# Reading the interface of a minibinder against a Shewanella nuclease-domain protein

The starting design is a 64-residue minibinder with three helices, modelled against a PD-(D/E)XK nuclease domain-containing protein from Shewanella.

Starting design: SYGGLSEAQVQQILAAFEAAKNGEPGAEELTMRLLERAYDDPELQAAVLALLREFVRQYRARNQ

Target, possibly one domain of the full protein: MNQESLFEDLPEVDSGKYEASMLSNQKFCDQVEQSLVALGFREVQGVPSQNEFLKSAPYTDMYGGIRKAAFLVQHQTLGAVRIEAHKQEQSGSVDQKFPFFLESLRLAPEHNLVILLGGKGYKQKAFDWIKTAARNTQDKQIKVFSDLDEFISFFVSK

Predicted starting complex, target first:
Amino acid sequence: MNQESLFEDLPEVDSGKYEASMLSNQKFCDQVEQSLVALGFREVQGVPSQNEFLKSAPYTDMYGGIRKAAFLVQHQTLGAVRIEAHKQEQSGSVDQKFPFFLESLRLAPEHNLVILLGGKGYKQKAFDWIKTAARNTQDKQIKVFSDLDEFISFFVSK
Amino acid sequence: SYGGLSEAQVQQILAAFEAAKNGEPGAEELTMRLLERAYDDPELQAAVLALLREFVRQYRARNQ
């Protein structure tokens, strides 16, 4: 069997040139946090009650290890909502992981789940795929947003 | 078959998932390259997700 047909050499990561994108992702998460506060949610350090949220909220991933979602929010109508937030400025770093994100998030205990995608680096087909796969997930309500204003409108409309 | 994948290709993908789960050097990058290739091919994307879900289901069954 020839592994070459499915796998290529790993891309070289230019860590020095993209340190700014790590800061950009933190700024994206800060924007989401600010939006939650503007909507009346309050940060807590433990399990959130109504209208509270926890940052860097742990959950058991698909392999039984610890993964941290950007937020766990207790929404008045939706109940507990777990939010993954990822920003990609350059193609190939995050959209390659979309199936793993989706499956780990699907297995989280919450029924309502959100994937927030920031930046301009996602290939359109990868984005279309994760939106479709999330919509087709039958045992959970998984929403994917590439526009923070659309997420806010969704949260408010409920 | 899964999205036109041969049985040998299916076994390669499952082995890559196992290696990545076990933390083997380079395994995560190999699975990421497979997924990057797949996002231009909706049938391959669906097949890889189905295989991932089956792999995870079997893993969790062993540990329940």

Binder helices 1 and 2 hold the target's N-terminal segment around Leu6, Phe7 and Leu10. Helix 2 also crosses target Gln96, Pro99 and Phe100, while helix 3 reaches target Met62, Tyr63, Glu103 and Trp129.

All structures, and all judgments of whether binding rises, falls or holds steady, come from computation rather than measurement. Each candidate is made from, and compared with, the best design so far. Residues belong to the binder unless identified as the target's.

## 1. Position 33

What does R33F do in helix 2?

This candidate is predicted to bind worse. Arg33 hydrogen-bonds to the backbone of target Glu8 and Asp9 and rests against target Leu10. Phenylalanine cannot donate those bonds, a plausible cost, though the candidate has no reliable pose to confirm it.

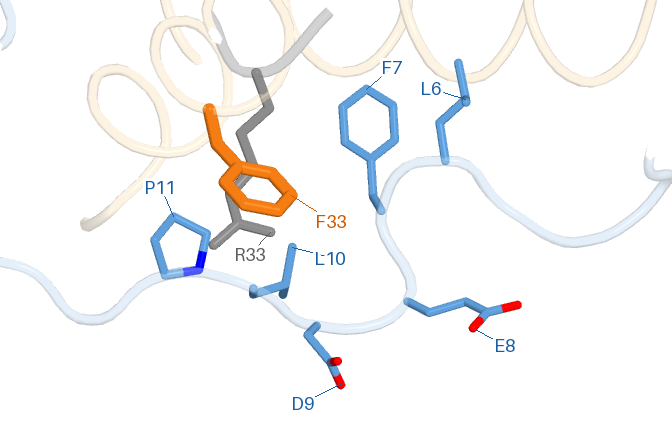
R33F near target Glu8, Asp9 and Leu10, with the old side chain gray, the new one orange and target residues blue. Dashes in these pictures mark polar contacts in a single prediction; a bond that most other predictions lack is treated as absent in the text.

## 2. Position 36

How does the shorter, uncharged side chain of E36N fare?

The substitution is expected to hurt. Glu36, in helix 2, hydrogen-bonds to target Gln96. Asparagine may lack the reach or charge that serves this design, but its own contacts cannot be modelled with confidence.

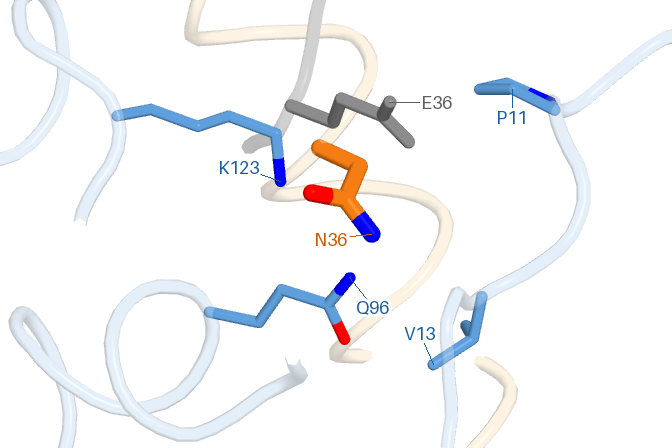
E36N beside target Gln96 and Lys123.

## 3. Positions 32, 40, 46 and 52

What follows from combining M32Q, D40E, A46Y and L52M?

Predicted affinity is far lower. Met32 lies against target Gln96, and Leu52 against target Met62, Pro99 and Phe100. Asp40 and Ala46 only graze the target. Disturbed hydrophobic packing is one possibility, but with no trustworthy pose and several simultaneous changes, no single substitution can be blamed.

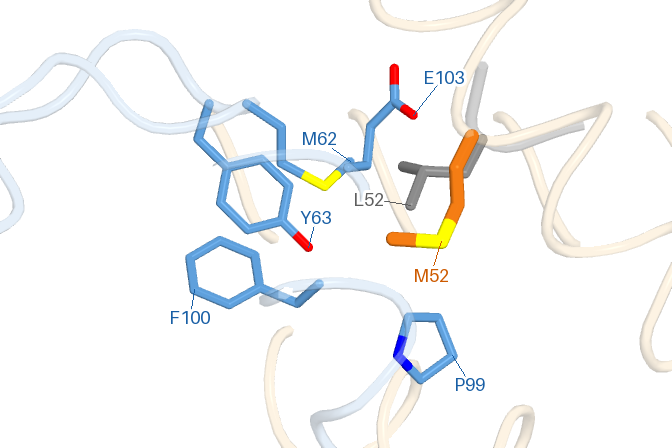
L52M among target Met62, Pro99 and Phe100.

## 4. Position 55

Does exchanging one ring for another in helix 3, F55H, matter?

Yes, the candidate is predicted to bind far better. Phe55 simply leans on target Tyr63, whereas His55 keeps that contact and adds a hydrogen bond to it. Tyrosine is both aromatic and polar, so a ring with hydrogen-bonding nitrogens probably complements it more fully. Elsewhere, Met32 gains contact with target Phe100 and Leu49 loses target Trp129. F55H is carried forward.

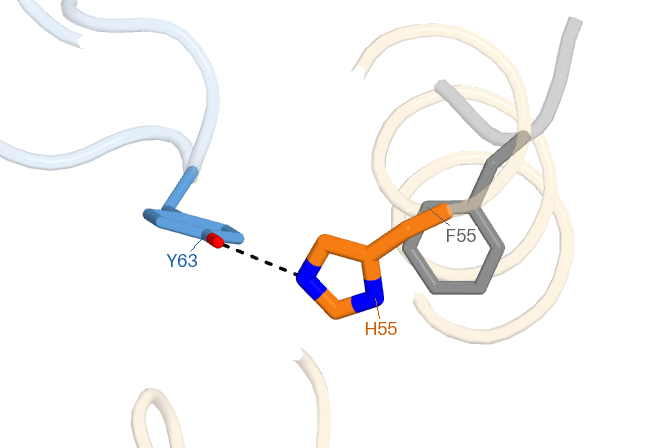
F55H next to target Tyr63.

## 5. Position 36

With His55 in place, what is the effect of E36A?

It is computed to be unfavorable. Here Glu36 hydrogen-bonds to target Gln96 and forms a salt bridge with target Lys123, although it also sits near the like charge of target Asp95. Ala36 retains only packing against target Gln96. In this background, the lost polar contacts seem to outweigh any relief from repulsion.

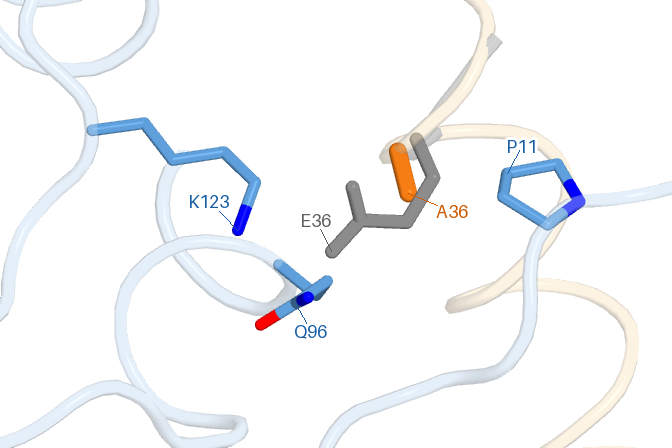
E36A with target Pro11, Gln96 and Lys123.

## 6. Position 35

What happens when L35V shortens a hydrophobic side chain in helix 2?

Predicted affinity is much higher. Leu35 touches target Pro99, Phe100 and Trp129, and Val35 trades target Phe100 for Gln96 while keeping the others. Farther away, Ser6 gains a hydrogen bond to target Glu4, and Gln9 and Gln12 gain packing on the target's N-terminal segment. The smaller side chain may let the whole binder settle more closely. L35V joins F55H in the best design so far.

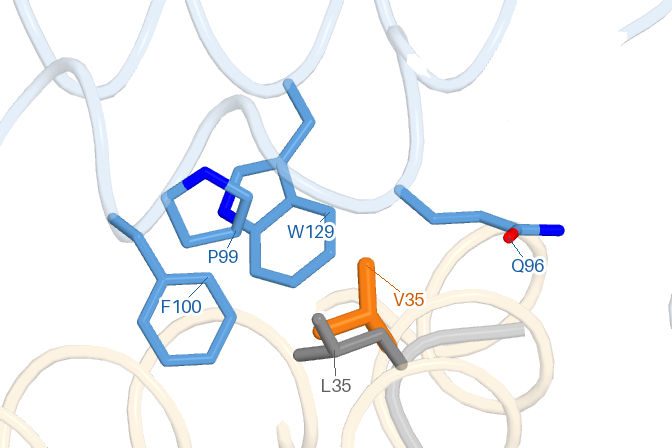
L35V amid target Gln96, Pro99, Phe100 and Trp129.

## 7. Positions 6, 9, 53 and 59

How do S6Y, Q9V, R53Y and Y59L perform together?

The set is predicted to be strongly deleterious. Ser6 and Gln9 hydrogen-bond to target Glu4, Arg53 forms a salt bridge with target Glu103, and Tyr59 meets target Tyr63. The substitutions remove a charge and alter several polar and aromatic partners, any of which could matter. The candidate cannot be placed reliably on the target.

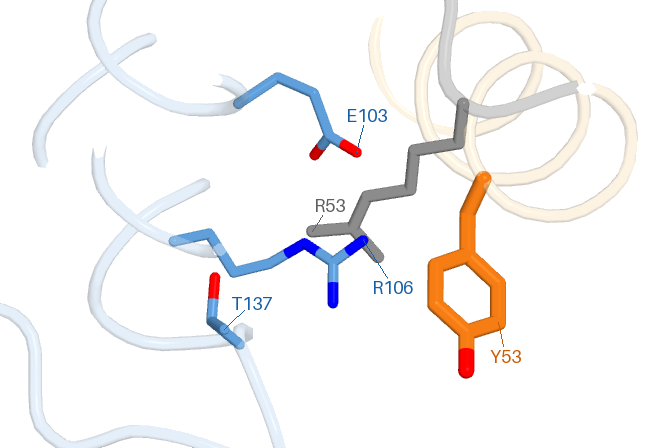
R53Y laid onto the earlier design's pose, near target Glu103 and Arg106.

## 8. Position 45

What does Q45M change in helix 3?

It is predicted to be neutral. Gln45 already contacts target Trp129, and Met45 reaches target Pro99 as well. Methionine suits that nonpolar surface, but Gln12 loses a hydrogen bond to the backbone of target Leu6, so gains and losses may cancel. Gln45 stays.

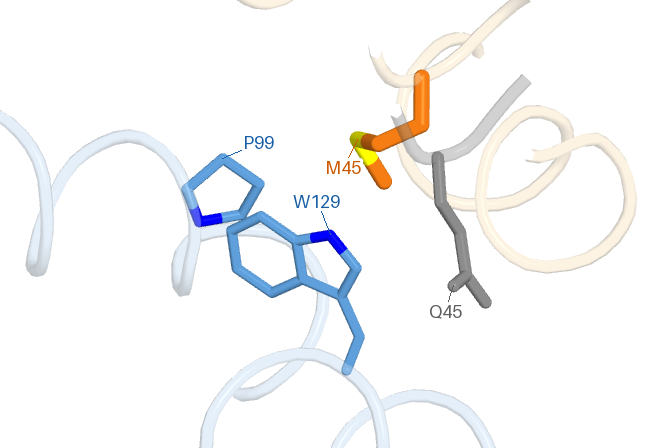
Q45M beside target Pro99 and Trp129.

## 9. Positions 8, 36, 37 and 52

Where do A8S, E36W, R37G and L52Y leave the design?

It is predicted to bind far worse, and no dependable pose emerges. Ala8 has no regular partner, but Glu36 pairs with target Lys123, Arg37 hydrogen-bonds to the backbone of target Leu6, and Leu52 fits against target Pro99 and Phe100. Large rings could crowd the interface and glycine could loosen helix 2, though these effects cannot be separated.

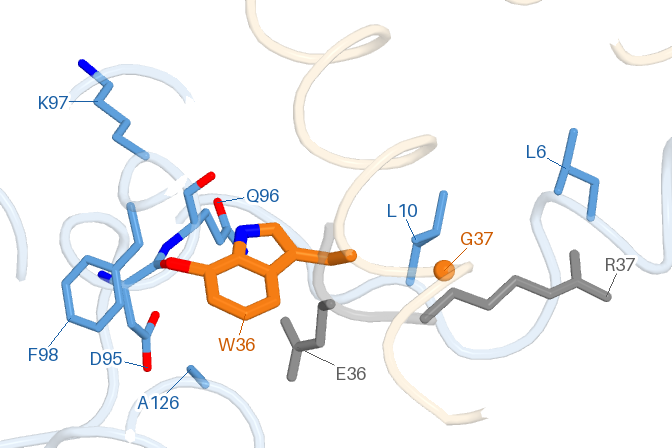
E36W and R37G near target Leu6, Leu10, Asp95 and Gln96.

## 10. Positions 17, 21, 32 and 49

What is the joint effect of F17S, K21Y, M32G and L49E?

They are expected to hurt badly. Phe17 contacts target Phe100, Lys21 target Tyr63, and Met32 target Ser93, Gln96 and Lys97. Leu49 lies on target Pro99 and Trp129. Stripping away packing while bringing a charge to a nonpolar patch could explain the result, but the new arrangement is uncertain and no substitution is isolated.

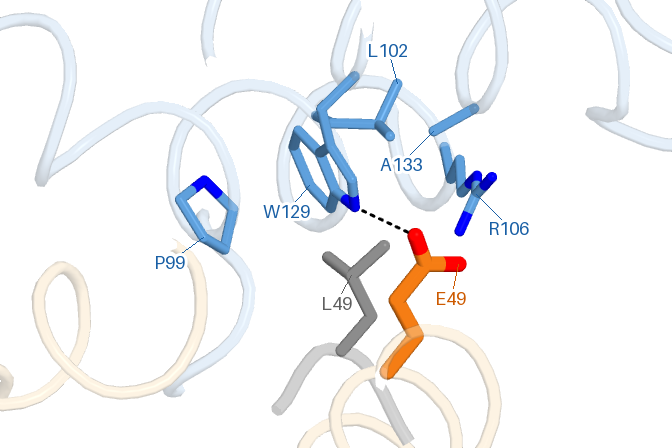
L49E near target Pro99, Leu102 and Trp129.

## 11. Position 16

Does the extra bulk of A16L in helix 1 make a difference?

Predicted affinity is about the same. Ala16 touches target Phe7, whereas Leu16 finds no consistent partner, and Thr31 picks up target Phe100 elsewhere. A larger hydrophobic side chain does not necessarily add interface. The substitution is not kept.

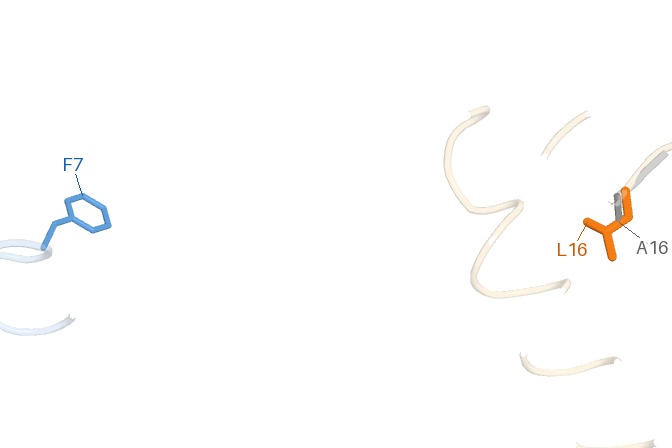
A16L beside target Phe7.

## 12. Position 39

How does the design respond to Y39K in helix 2?

The change is computed to be highly unfavorable. Tyr39 hydrogen-bonds to target Asp95 and to the backbone of target Asp95 and Gln96, while nestling against target Lys123, Ala126 and Trp129. Lys39 makes a salt bridge with target Asp95, but gives up that network and approaches the positive charge of target Lys123. An ion pair apparently cannot replace the combined work of ring and hydroxyl.

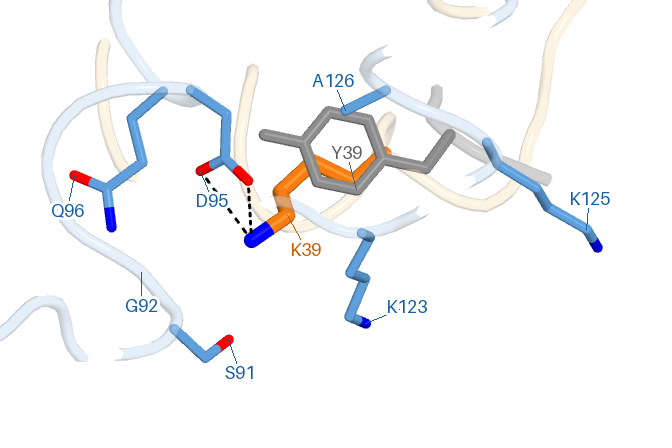
Y39K among target Asp95, Gln96, Lys123 and Ala126.

## 13. Position 8

What comes of A8Q in helix 1?

Binding is expected to stay much as it is. Ala8 makes no lasting target contact, while Gln8 reaches target Glu4. That touch brings no hydrogen bond and is probably too peripheral to count. Ala8 remains.

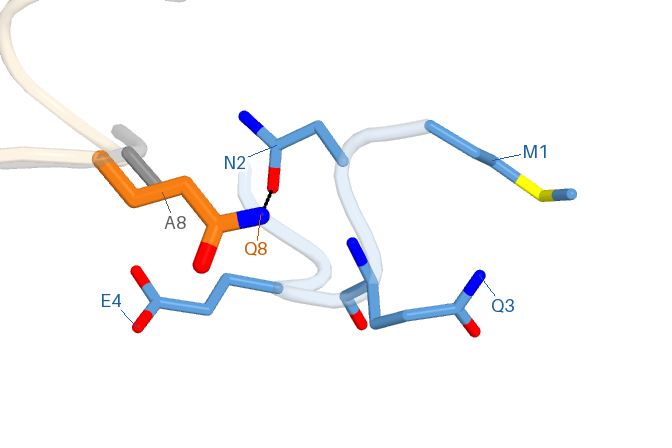
A8Q near target Gln3 and Glu4.

## 14. Position 5

What does L5E do in the binder's N-terminal loop?

This candidate is predicted to bind much worse. Leu5 makes a hydrophobic contact with target Leu6, for which a carboxylate would likely be a poor partner. No convincing pose results, and the old contact alone does not explain so large an effect.

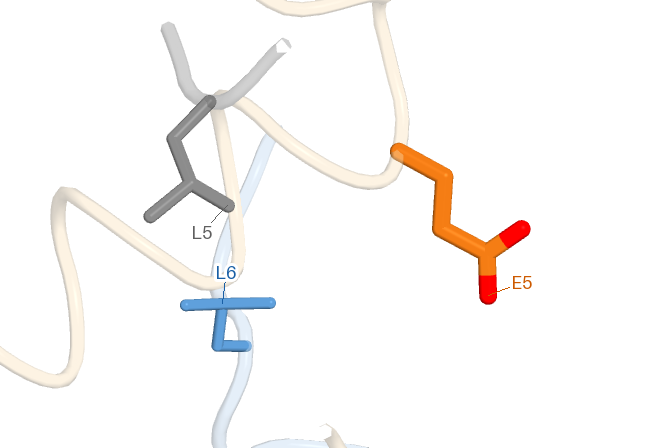
L5E laid onto the earlier design's pose, beside target Leu6.

## 15. Position 32

How does a negative charge fare in helix 2, through M32E?

The substitution is predicted to be neutral. Met32 runs along target Ser93, Gln96 and Lys97. Glu32 still touches target Gln96 and forms a salt bridge with target Lys97, while Ser6 loses its bond to target Glu4. This polar patch seems to accept either packing or charge pairing. Met32 is retained.

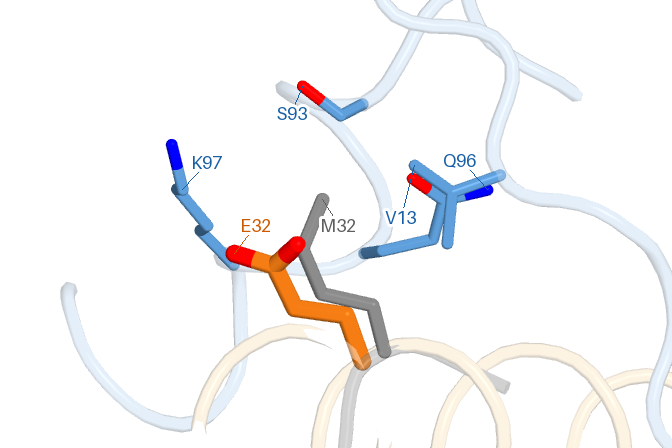
M32E with target Ser93, Gln96 and Lys97.

## 16. Positions 20, 36, 45 and 49

What results from A20N, E36A, Q45M and L49V together?

The combination is expected to help. Asn20 brushes target Phe100, where Ala20 has no steady contact. Ala36 gives up the polar bonds of Glu36 and simply touches target Gln96. Met45 spans target Pro99 and Trp129, while Val49 keeps target Trp129 but leaves target Pro99. Elsewhere, Glu28 gains a salt bridge with target Lys97.

Alone, Q45M is predicted to be neutral, and E36A deleterious in an earlier background. The benefit may therefore come from the other substitutions or from their combination, and none can take individual credit. All four are carried forward.

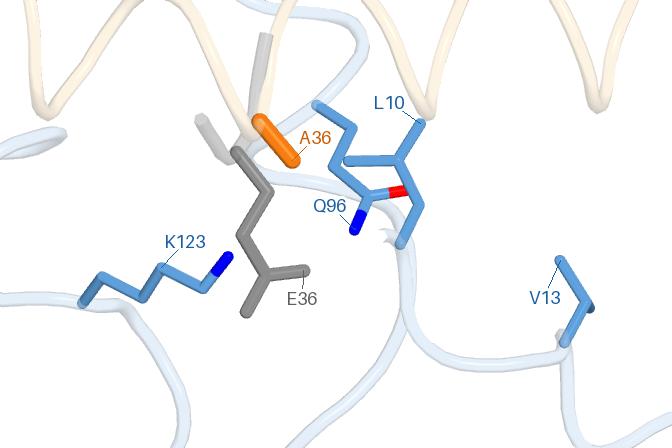
E36A near target Val13, Gln96 and Lys123.

## 17. Position 12

Does turning an amide into an acid with Q12E matter in helix 1?

Predicted affinity hardly moves. Gln12 has no stable contact in the best design so far, whereas Glu12 hydrogen-bonds to target Ser5 and the backbone of target Leu6. Glu29, however, loses target Val13. That loss, or the cost of taking water from a carboxylate, may offset the new bonds. Gln12 stays.

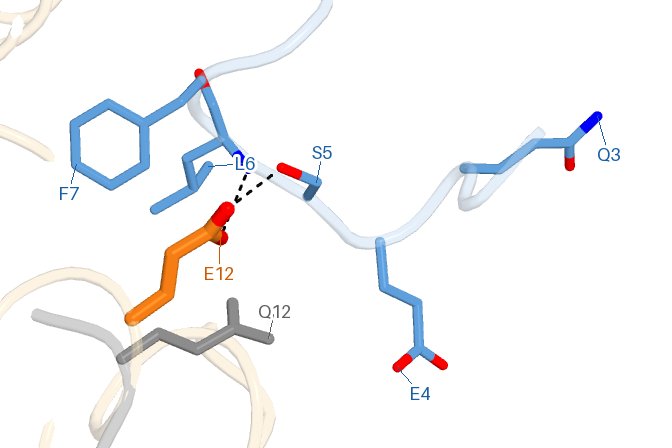
Q12E alongside target Ser5, Leu6 and Phe7.

## 18. Position 30

What is the effect of the aromatic substitution L30F in helix 2?

It is computed to make little difference. Leu30 and Phe30 both rest on target Phe7, suggesting that either hydrophobic side chain serves. Leu30 is kept.

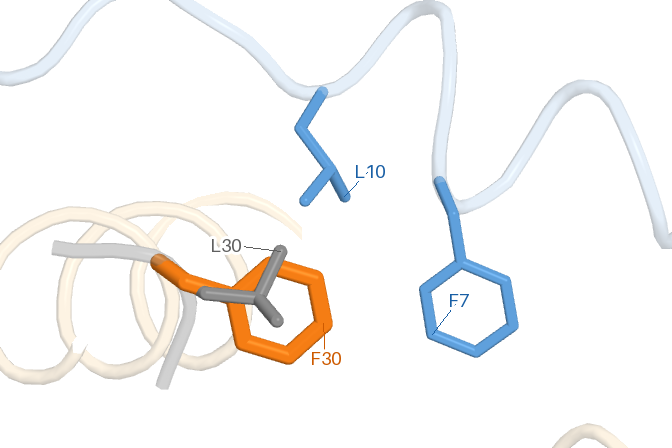
L30F beside target Phe7 and Leu10.

## What this target wants from a binder

The best design overall is candidate 16, which carries A20N, L35V, E36A, Q45M, L49V and F55H. Its interface is modelled with confidence, and it is predicted to bind far better than the start.

Final design: SYGGLSEAQVQQILAAFEANKNGEPGAEELTMRLVARAYDDPELMAAVVALLREHVRQYRARNQ

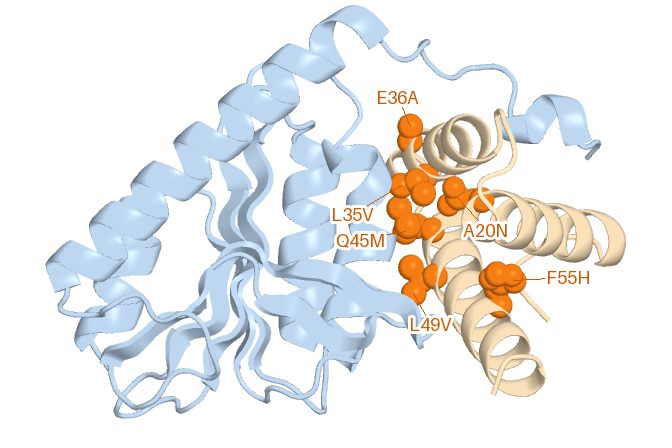
The whole final complex, with the target pale blue, the binder pale orange and side chains that differ from the start as orange spheres.

The predictions most clearly favor compact valine over leucine at binder position 35, against target Gln96 and Pro99, and rings that can also hydrogen-bond: His55 at target Tyr63, and Tyr39 between target Asp95 and Trp129. They also favor hydrophobic Leu5 and long, polar Arg33 toward the target's N-terminal segment.

Nonpolar side chains at binder positions 17, 45, 49 and 52 cover the target's Met62, Pro99, Phe100 and Trp129 surface, although their individual importance is less certain. Positions 8, 12, 16, 30, 32 and 45 tolerate the single substitutions tried, and the preference at position 36 appears to depend on context.

The predictions argue against an acid at position 5, phenylalanine at 33 and lysine at 39, and against the combinations tried that put glycine into helix 2 or replace Leu52. They favor preserving close packing and well-placed hydrogen bonds, since an added contact or salt bridge alone does not reliably raise predicted affinity.